# Side-chain edits in a minibinder against a Paramecium BTB domain-containing protein

The target is a BTB domain-containing protein from Paramecium.

Target sequence: MPYIFYEIKLELNIMNQKQFKVQFSNSQEIRDIRESVVFKNSLFLQMIDELNPKGETIHLDVKVEDFDKIGAFILTLFDNLKCQQENNVFNNLEDLRIQELSKDLFKDLAEKQILQLLSVAEYLDIPGLIVVLTTQFSSLIKDHPTTFINQSL

Starting minibinder sequence: MISLKEVIRIHKVARKMLLLIRIFGKAGVSEEEIIEALAEYLDRFEHEHHYHFTEDDLKLAKKILKKSDPDTYERAAKIIEKAYRRRRRRRR

The predicted pose of the binder on its target:
Amino acid sequence: MPYIFYEIKLELNIMNQKQFKVQFSNSQEIRDIRESVVFKNSLFLQMIDELNPKGETIHLDVKVEDFDKIGAFILTLFDNLKCQQENNVFNNLEDLRIQELSKDLFKDLAEKQILQLLSVAEYLDIPGLIVVLTTQFSSLIKDHPTTFINQSL
Amino acid sequence: MISLKEVIRIHKVARKMLLLIRIFGKAGVSEEEIIEALAEYLDRFEHEHHYHFTEDDLKLAKKILKKSDPDTYERAAKIIEKAYRRRRRRRR
């Protein structure tokens, strides 16, 4: 009974689910992001969805490249943690594997790139990603205090 | 009463200030220096967006912070309020 009820409910939701249309800060194209991994993990976008019952296009102050990078990172974490079937992979970040994987994933990024990703993740309110990026960035900024942060933000 | 556009704007500002408080705190920056940095951020935001923050905006920002990080809310709210007041004194 649970499988059949779940499948029926999912199909009805697909048939009735409105689009979540956005226009990114650096593009005139309108994109439906409702099925994106970013939307599914962004508390801010989910809140906007609740406040936008008419489905009007949202002007999102995020560059399309940054949105795509955030999405790619979330997918990479899902693949490496084998949590692809779970919708809320970032609910608990005390997992040592997440911490170690984060160090490897971000080791090739410049400090400015990490800070930019952190700023976007904070704006979108993606809690697990914020924690992971903050942890990585904190280890880097011990040598680059307020002057660097002000210039980068 | 508050438009969606206004919610999005204040959310952006509030989250940015919370980020700066966290980062500067982890870097060992003094509370006074954090307040100065936030005041500078608020001034730049008002200039870039041709916007003037209001007391209602401050109240909304505090509500957003309480929801976002309740464990640090009391400290963050005081810092943000001081930064809000300080930005007024810098406009001369």
């Amino acid at each position: 009974m649970p499988y059949i009820f779940y499948e029926i409910k999912l199909e009805l939701n697909i048939m009735n689910q409105k689009q979540f249309k956005v226009q990114f800060s650096n593009s005139q194209e309108i994109r439906d992001i409702r099925e994106s991994v970013v939307f599914k993990n962004s508390l801010f976008l989910q809140m906007i969805d609740e406040l936008n019952p008419k489905g009007e296009t949202i002007h999102l102050d995020v560059k399309v490249e940054d949105f795509d990078k955030i999405g790619a990172f979330i997918l990479t974490l899902f693949d490496n943690l084998k949590c692809q079937q779970e919708n809320n992979v970032f609910n608990n970040l005390e997992d040592l594997r997440i911490q170690e994987l984060s160090k490897d994933l971000f080791k090739d990024l410049a400090e400015k790139q990490i800070l930019q990703l952190l700023s976007v993740a904070e704006y979108l309110d993606i809690p697990g990603l914020i924690v992971v990026l903050t942890t990585q960035f904190s280890s880097l900024i011990k040598d680059h205090p307020t002057t660097f942060i002000n210039q980068s933000l | 009463m508050i438009s969606l556009k206004e919610v999005i704007r204040i959310h952006k500002v509030a989250r940015k200030m919370l980020l700066l408080i966290r980062i500067f705190g982890k870097a060992g920056v003094s509370e006074e220096e954090i307040i100065e940095a936030l005041a500078e951020y608020l001034d730049r935001f008002e200039h870039e967006h041709h916007y003037h923050f209001t007391e209602d905006d401050l109240k909304l920002a505090k509500k957003i912070l309480k929801k976002s990080d309740p464990d640090t809310y009391e400290r963050a709210a005081k810092i943000i309020e001081k930064a809000y007041r300080r930005r007024r004194r810098r406009r001369r």

All structures and outcomes described here are computational predictions, and none is an experimental measurement.

## L19A+K26Y

The double edit L19A+K26Y is predicted to be affinity-reducing. In the binder's first helix, Leu19 packs against target Leu118, Ser119 and Glu122, whereas alanine reaches only Glu122. Binder Tyr26 meets target Thr134, as the lysine does. Lost packing at position 19 is a plausible cause, but the two edits cannot be separated, and the starting design remains the current lead.

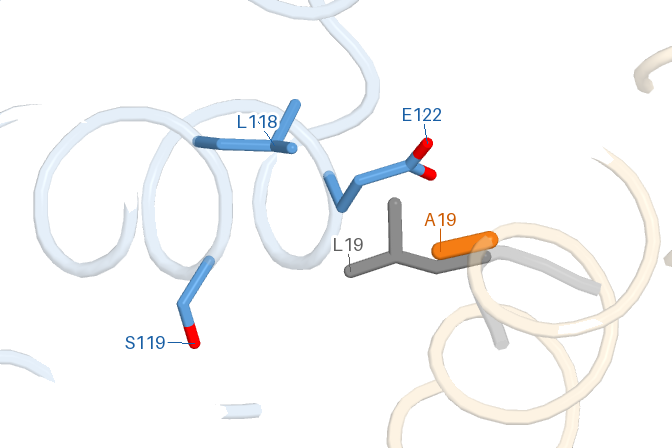
The L19A site with target Leu118, Ser119 and Glu122, with the old side chain in gray, the new one in orange and target residues in blue. The close-ups each come from a single predicted structure, whose polar contacts are dashed; the text counts only contacts that most of the models share.

## I23V

Adding I23V to the binder should make little difference to binding. Ile23, a turn further along the first helix, rests on target Phe137 and Ile149. Valine, one carbon smaller, keeps only Phe137, so the Ile149 contact appears dispensable in this setting. The edit is not retained.

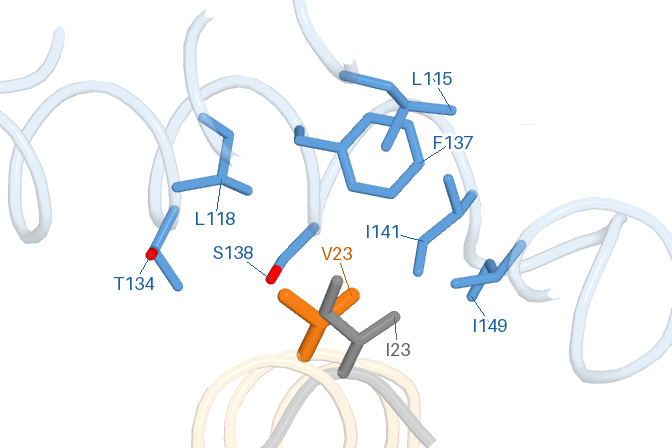
I23V among target residues including Phe137 and Ile149.

## E40T

E40T strengthens predicted binding to the target. Glu40, in the binder's second helix, has no lasting contact, while threonine packs against Leu153 at the end of the target sequence. Binder Lys16 also gains a hydrogen bond to the backbone of target Ser152, and binder Phe24 trades target Thr146 for Phe148 and Ser152. A smaller, uncharged side chain may let this end of the target settle against the binder. The mutant becomes the current lead.

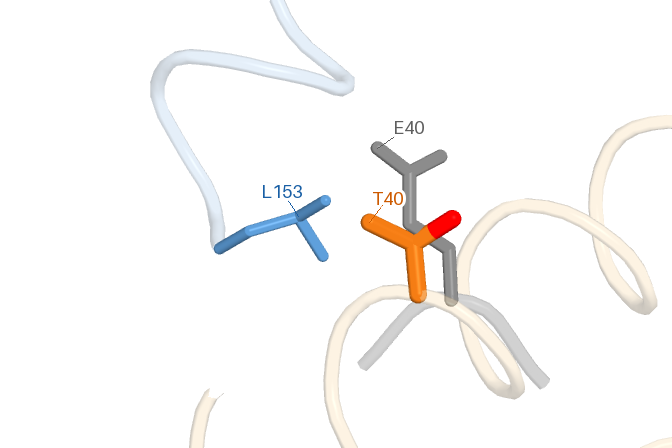
E40T beside target Leu153.

## A27V

The predicted affinity of the A27V mutant is essentially unaltered. Binder Ala27, late in the first helix, touches target Ile141 and Pro145, and valine extends this to Ser138 and Lys142. Elsewhere, binder Lys16 gains a hydrogen bond to target Ser119, and binder Ile23 reaches target Leu118. The added contacts bring no clear benefit, and alanine stays.

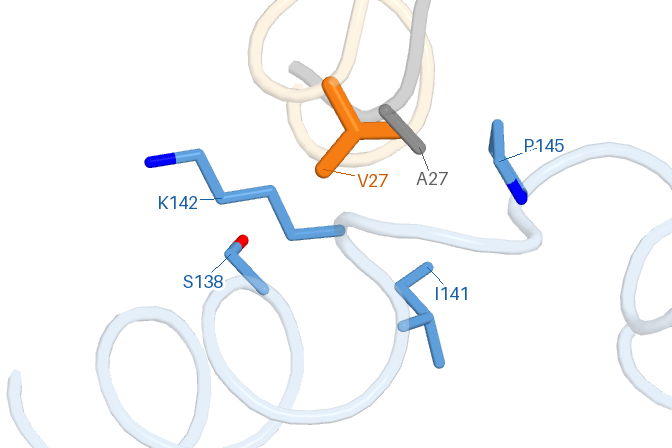
A27V with target Ser138, Ile141, Lys142 and Pro145.

## K12A

The modelled effect of K12A on binding is unfavorable. Lys12, in the binder's first helix, forms a salt bridge with Asp61 in a target loop and lies against target Tyr123. Alanine keeps the tyrosine contact but cannot pair with the carboxylate, which probably accounts for the decline. Some contacts with the target's far end also rearrange. The current lead keeps its lysine.

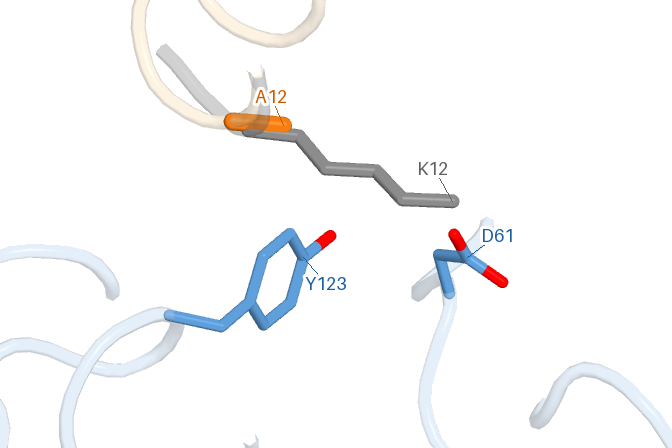
K12A with target Asp61 and Tyr123.

## I23Q+E33L

I23Q+E33L is predicted to be strongly affinity-reducing and is discarded. In the current lead, binder Ile23 packs against target Phe137, while Glu33 in the binder's second helix only grazes target Thr146. The mutant cannot be placed reliably on the target, so its contacts are unknown. A polar amide may suit the surroundings of Phe137 poorly, but either edit could be responsible.

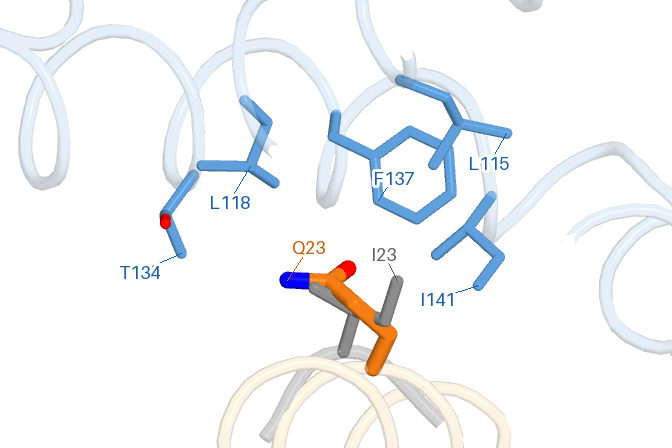
I23Q with target residues including Leu115, Leu118 and Phe137.

## A27F

Adding A27F to the binder should make binding weaker. Phenylalanine keeps alanine's contact with target Ile141 and reaches Ser138, but loses Pro145, and binder Phe24 parts from target Ser152. Since valine is tolerated here, the site seems to accept modest growth but not a bulky ring. The edit is set aside.

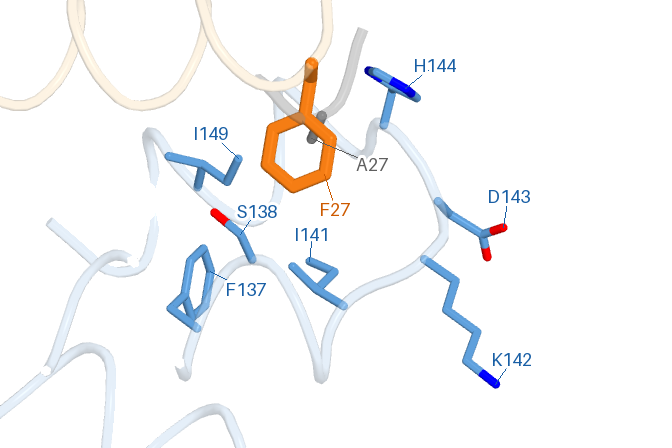
A27F with target residues including Ser138 and Ile141.

## V7W+A27F

V7W+A27F weakens predicted binding to the target. Val7, early in the binder's first helix, only brushes target Met47 and Leu51, whereas tryptophan packs against both and against Phe44. Binder Phe27 meets target Ser138, Ile141 and Lys142, again without Pro145, and binder Thr40 loses target Leu153. As A27F is unfavorable alone, the result shows only that tryptophan does not rescue it. Neither edit is kept.

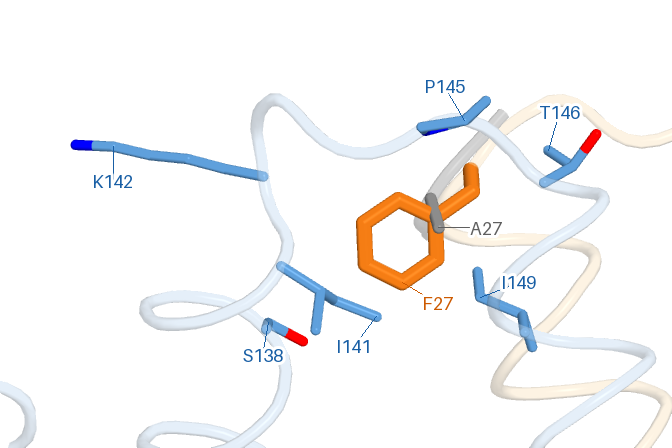
The A27F site of the double mutant, with target residues including Ser138, Ile141 and Lys142.

## E48R+K67R

The predicted affinity of E48R+K67R is improved. Position 48, in the binder's second helix, makes no persistent target contact as either residue. In the third helix, binder Lys67 likewise has none, but arginine there lies against target Met47. Binder Arg44 meanwhile loses its packing on target Leu153. The gain might reflect the reach of Arg67 or the more positive overall charge, and neither edit can be credited alone. Both join E40T in the current lead.

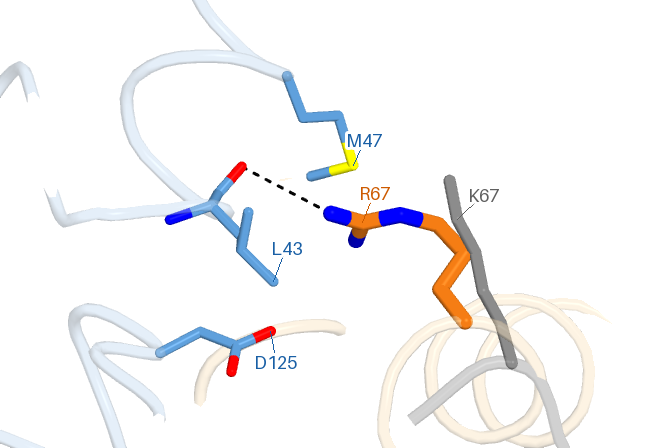
K67R with target Leu43, Met47 and Asp125.

## L20F

The computed effect of L20F on binding is negligible. In the binder's first helix, Leu20 touches target Ser152, and phenylalanine touches Leu153 instead. Binder Arg22 gains target Ile130, and binder Ile23 gains target Leu118 and Ile149. Binder Lys16, however, loses its hydrogen bond to target Ser152, and binder Ala27 leaves target Pro145. These changes may roughly cancel, and leucine is retained.

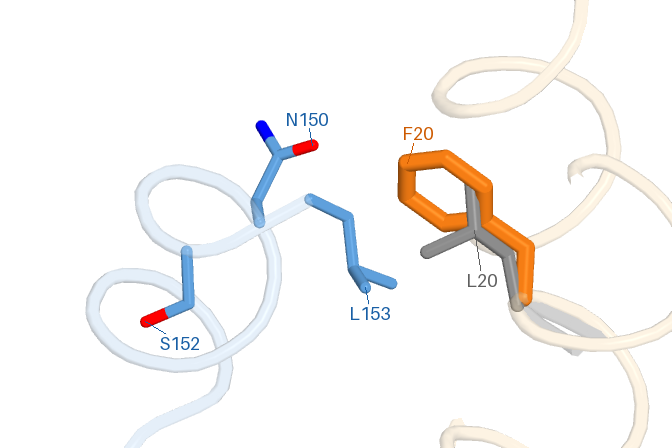
L20F with target Asn150, Ser152 and Leu153.

## I8Y+R22Y

I8Y+R22Y is predicted to be severely affinity-reducing. Both positions lie in the binder's first helix, where Ile8 packs against target Phe44 and Ile48, and Arg22 pairs with target Glu122 and touches Thr134. No trustworthy bound arrangement emerges for the mutant, which is dropped. Crowding at position 8, the missing charge at position 22, or both could be the cause.

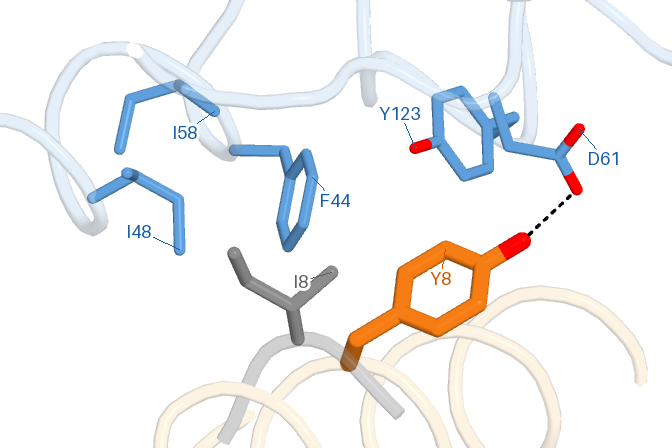
I8Y with target residues including Phe44, Ile48 and Ile58.

## V7A+I8F

Adding V7A+I8F to the binder should make binding much weaker. Binder Ala7, like valine, makes only glancing contacts around target Met47 and Leu51. Binder Phe8 keeps target Phe44 and Ile48 and adds Ile58, while contacts shift at the far end of the helix. These contacts do not explain so large a decline. Both mutants with a ring at position 8 fare badly, which suggests a shape mismatch, although each carries a second edit. The current lead is unchanged.

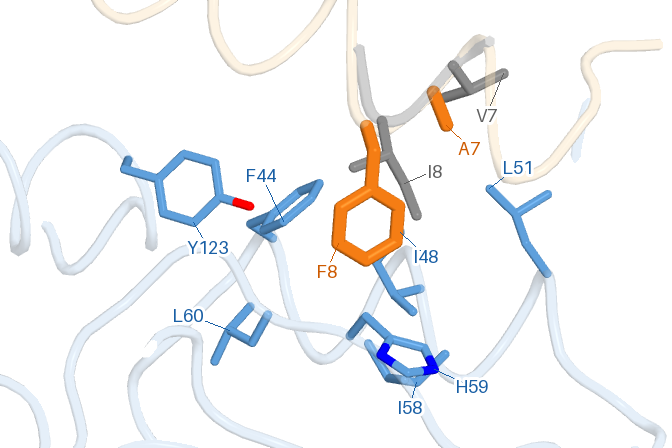
I8F and V7A with target residues including Phe44, Ile48, Leu51 and Ile58.

## L19R

L19R greatly weakens predicted binding to the target. Arginine preserves leucine's contacts with target Leu118, Ser119 and Glu122 and adds a hydrogen bond to Ser119, while binder Leu20 and Ala27 lose target Ser152 and Pro145, respectively. No salt bridge appears at position 19, so the cost may come from partly burying an unpaired charge beside target Leu118. The edit is not adopted.

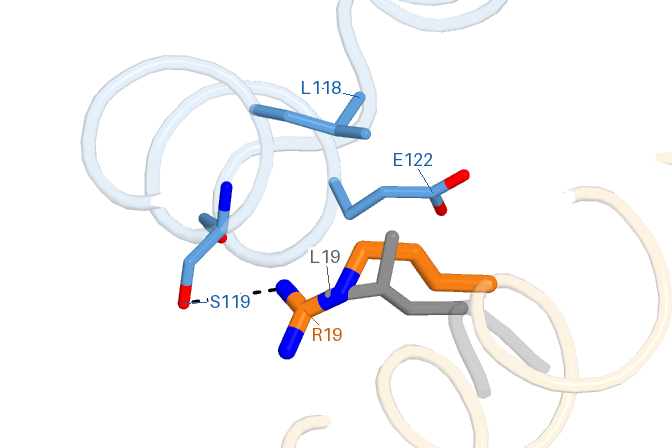
L19R with target Leu118, Ser119 and Glu122.

## L19Y

The predicted affinity of the L19Y mutant is improved. Tyrosine also preserves leucine's contacts with target Leu118, Ser119 and Glu122, and it hydrogen-bonds to the backbone of target Leu115. Binder Leu18, Arg22 and Ile23 gain target Glu122, Ile130 and Leu115, respectively, though binder Ala27 loses target Pro145. Unlike arginine, tyrosine offers a broad nonpolar face and a hydrogen-bonding tip without a charge, which probably suits this partly polar site. The mutant becomes the current lead.

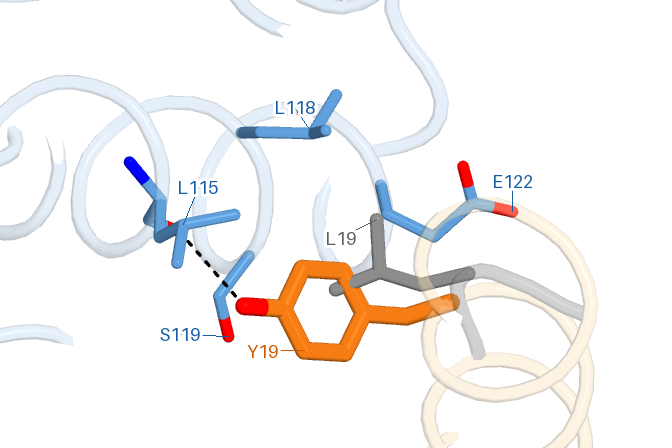
L19Y with target Leu115, Leu118, Ser119 and Glu122.

## E33R

The modelled effect of E33R on binding is strongly unfavorable. Neither glutamate nor arginine at this position in the binder's second helix holds a contact with the target, so the interface offers no explanation. Reversing the charge might disturb the binder's own fold, but this is conjecture. Glu33 stays.

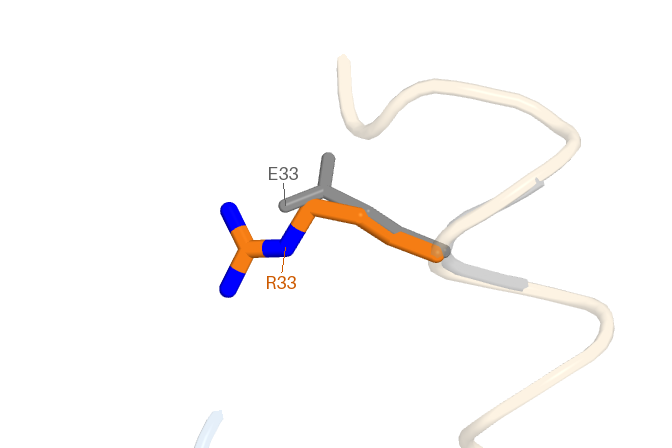
E33R, with no target residue close enough to be drawn.

## R15Q

R15Q is predicted to be sharply affinity-reducing. From the middle of the binder's first helix, Arg15 forms salt bridges with target Glu122 and Asp125, hydrogen-bonds to the Glu122 backbone and packs against target Tyr123. The glutamine mutant has no dependable modelled position on the target. Shorter and neutral, glutamine cannot form those salt bridges, which suggests that arginine anchors this acidic patch. The current lead keeps Arg15.

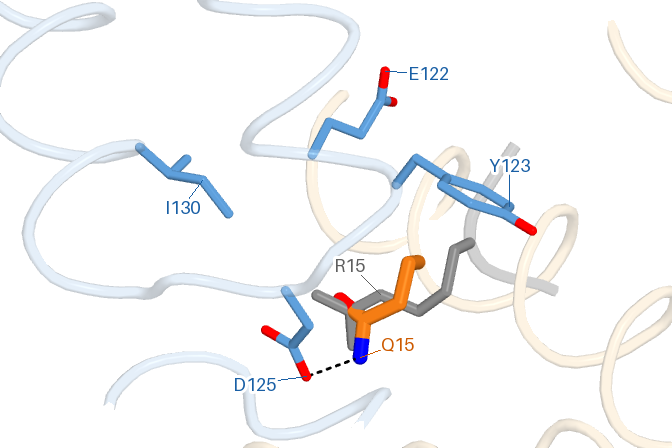
R15Q with target Glu122, Tyr123, Asp125 and Ile130.

## I23L+R44K

Adding I23L+R44K to the binder should make binding far weaker. Binder Leu23 keeps target Phe137 and Ile149 but loses Leu115. In the binder's second helix, Arg44 hydrogen-bonds to the backbone of target Leu153, which lysine scarcely reaches. Binder Tyr19 also loses its hydrogen bond, and binder Leu18 and Arg22 lose some packing. These conservative edits seem to loosen a connected set of contacts, though their shares are unknown. Neither is carried forward.

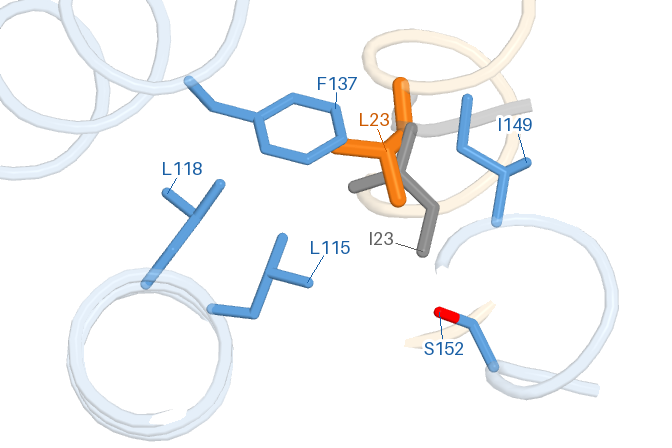
I23L with target residues including Leu115, Phe137 and Ile149.

## I23V alongside Tyr19

On the current lead, I23V greatly weakens predicted binding to the target. Binder Ile23 now spans target Leu115, Phe137 and Ile149, and valine keeps only Phe137. The same edit is nearly neutral in the starting design, where isoleucine does not pack against Leu115. The intervening edits, perhaps L19Y in particular, appear to make its extra carbon important, and isoleucine is retained.

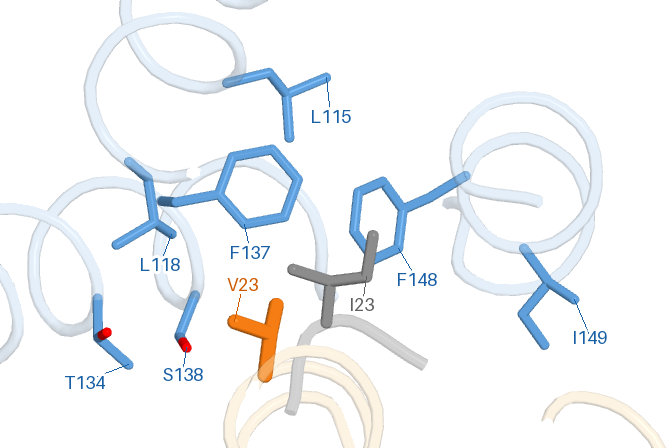
I23V with target residues including Leu115, Phe137 and Ile149.

## The final design

The best design carries L19Y+E40T+E48R+K67R. Its interface is modelled with confidence, and it is predicted to bind far better than the starting design.

Final sequence: MISLKEVIRIHKVARKMLYLIRIFGKAGVSEEEIIEALATYLDRFEHRHHYHFTEDDLKLAKKILKRSDPDTYERAAKIIEKAYRRRRRRRR

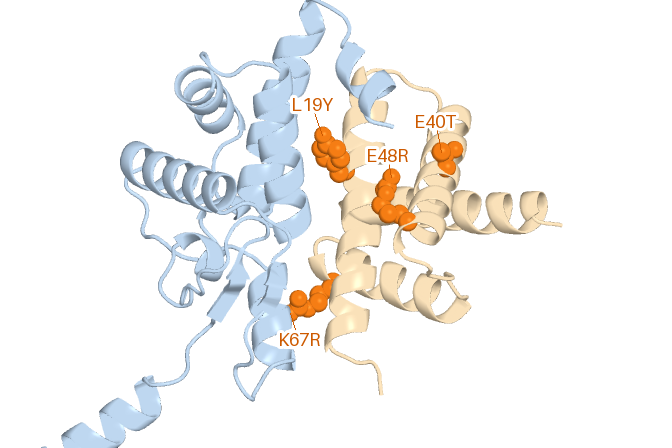
The whole final complex, with the target in pale blue, the binder in pale orange and the side chains that differ from the start as orange spheres.

## What the target asks of a binder

The predictions favor a first helix that lays nonpolar side chains on either side of a charged centre. At one end, binder Leu4, Val7 and Ile8 cover target Phe44, Met47, Ile48 and Leu51. Centrally, binder His11 hydrogen-bonds to the backbone of target Tyr123, and basic residues meet the target's acids: binder Lys12 pairs with Asp61, Arg15 with Glu122 and Asp125, and Arg22 with Glu122. Single edits support the need for positive charge at positions 12 and 15.

Further along, the favored binder residues are tyrosine at 19, which reaches the backbone of target Leu115, isoleucine at 23 against target Leu115, Phe137 and Ile149, and a small side chain at 27. Position 20 accepts leucine or phenylalanine. The other helices add support, with binder Arg44 holding target Leu153 and binder Arg67 touching target Met47 and pairing with Glu50. Threonine is preferred to glutamate at binder position 40, although its direct contact does not persist in the final model.

The predictions argue against removing the binder's charges at 12 or 15, placing arginine at 19 or 33, putting phenylalanine at 27, or shortening Ile23 in the final design. Rings at position 8 are also suspect, on the evidence of double mutants only. Additional contacts do not by themselves improve predicted binding, and an edit tolerated in one design may be costly in another.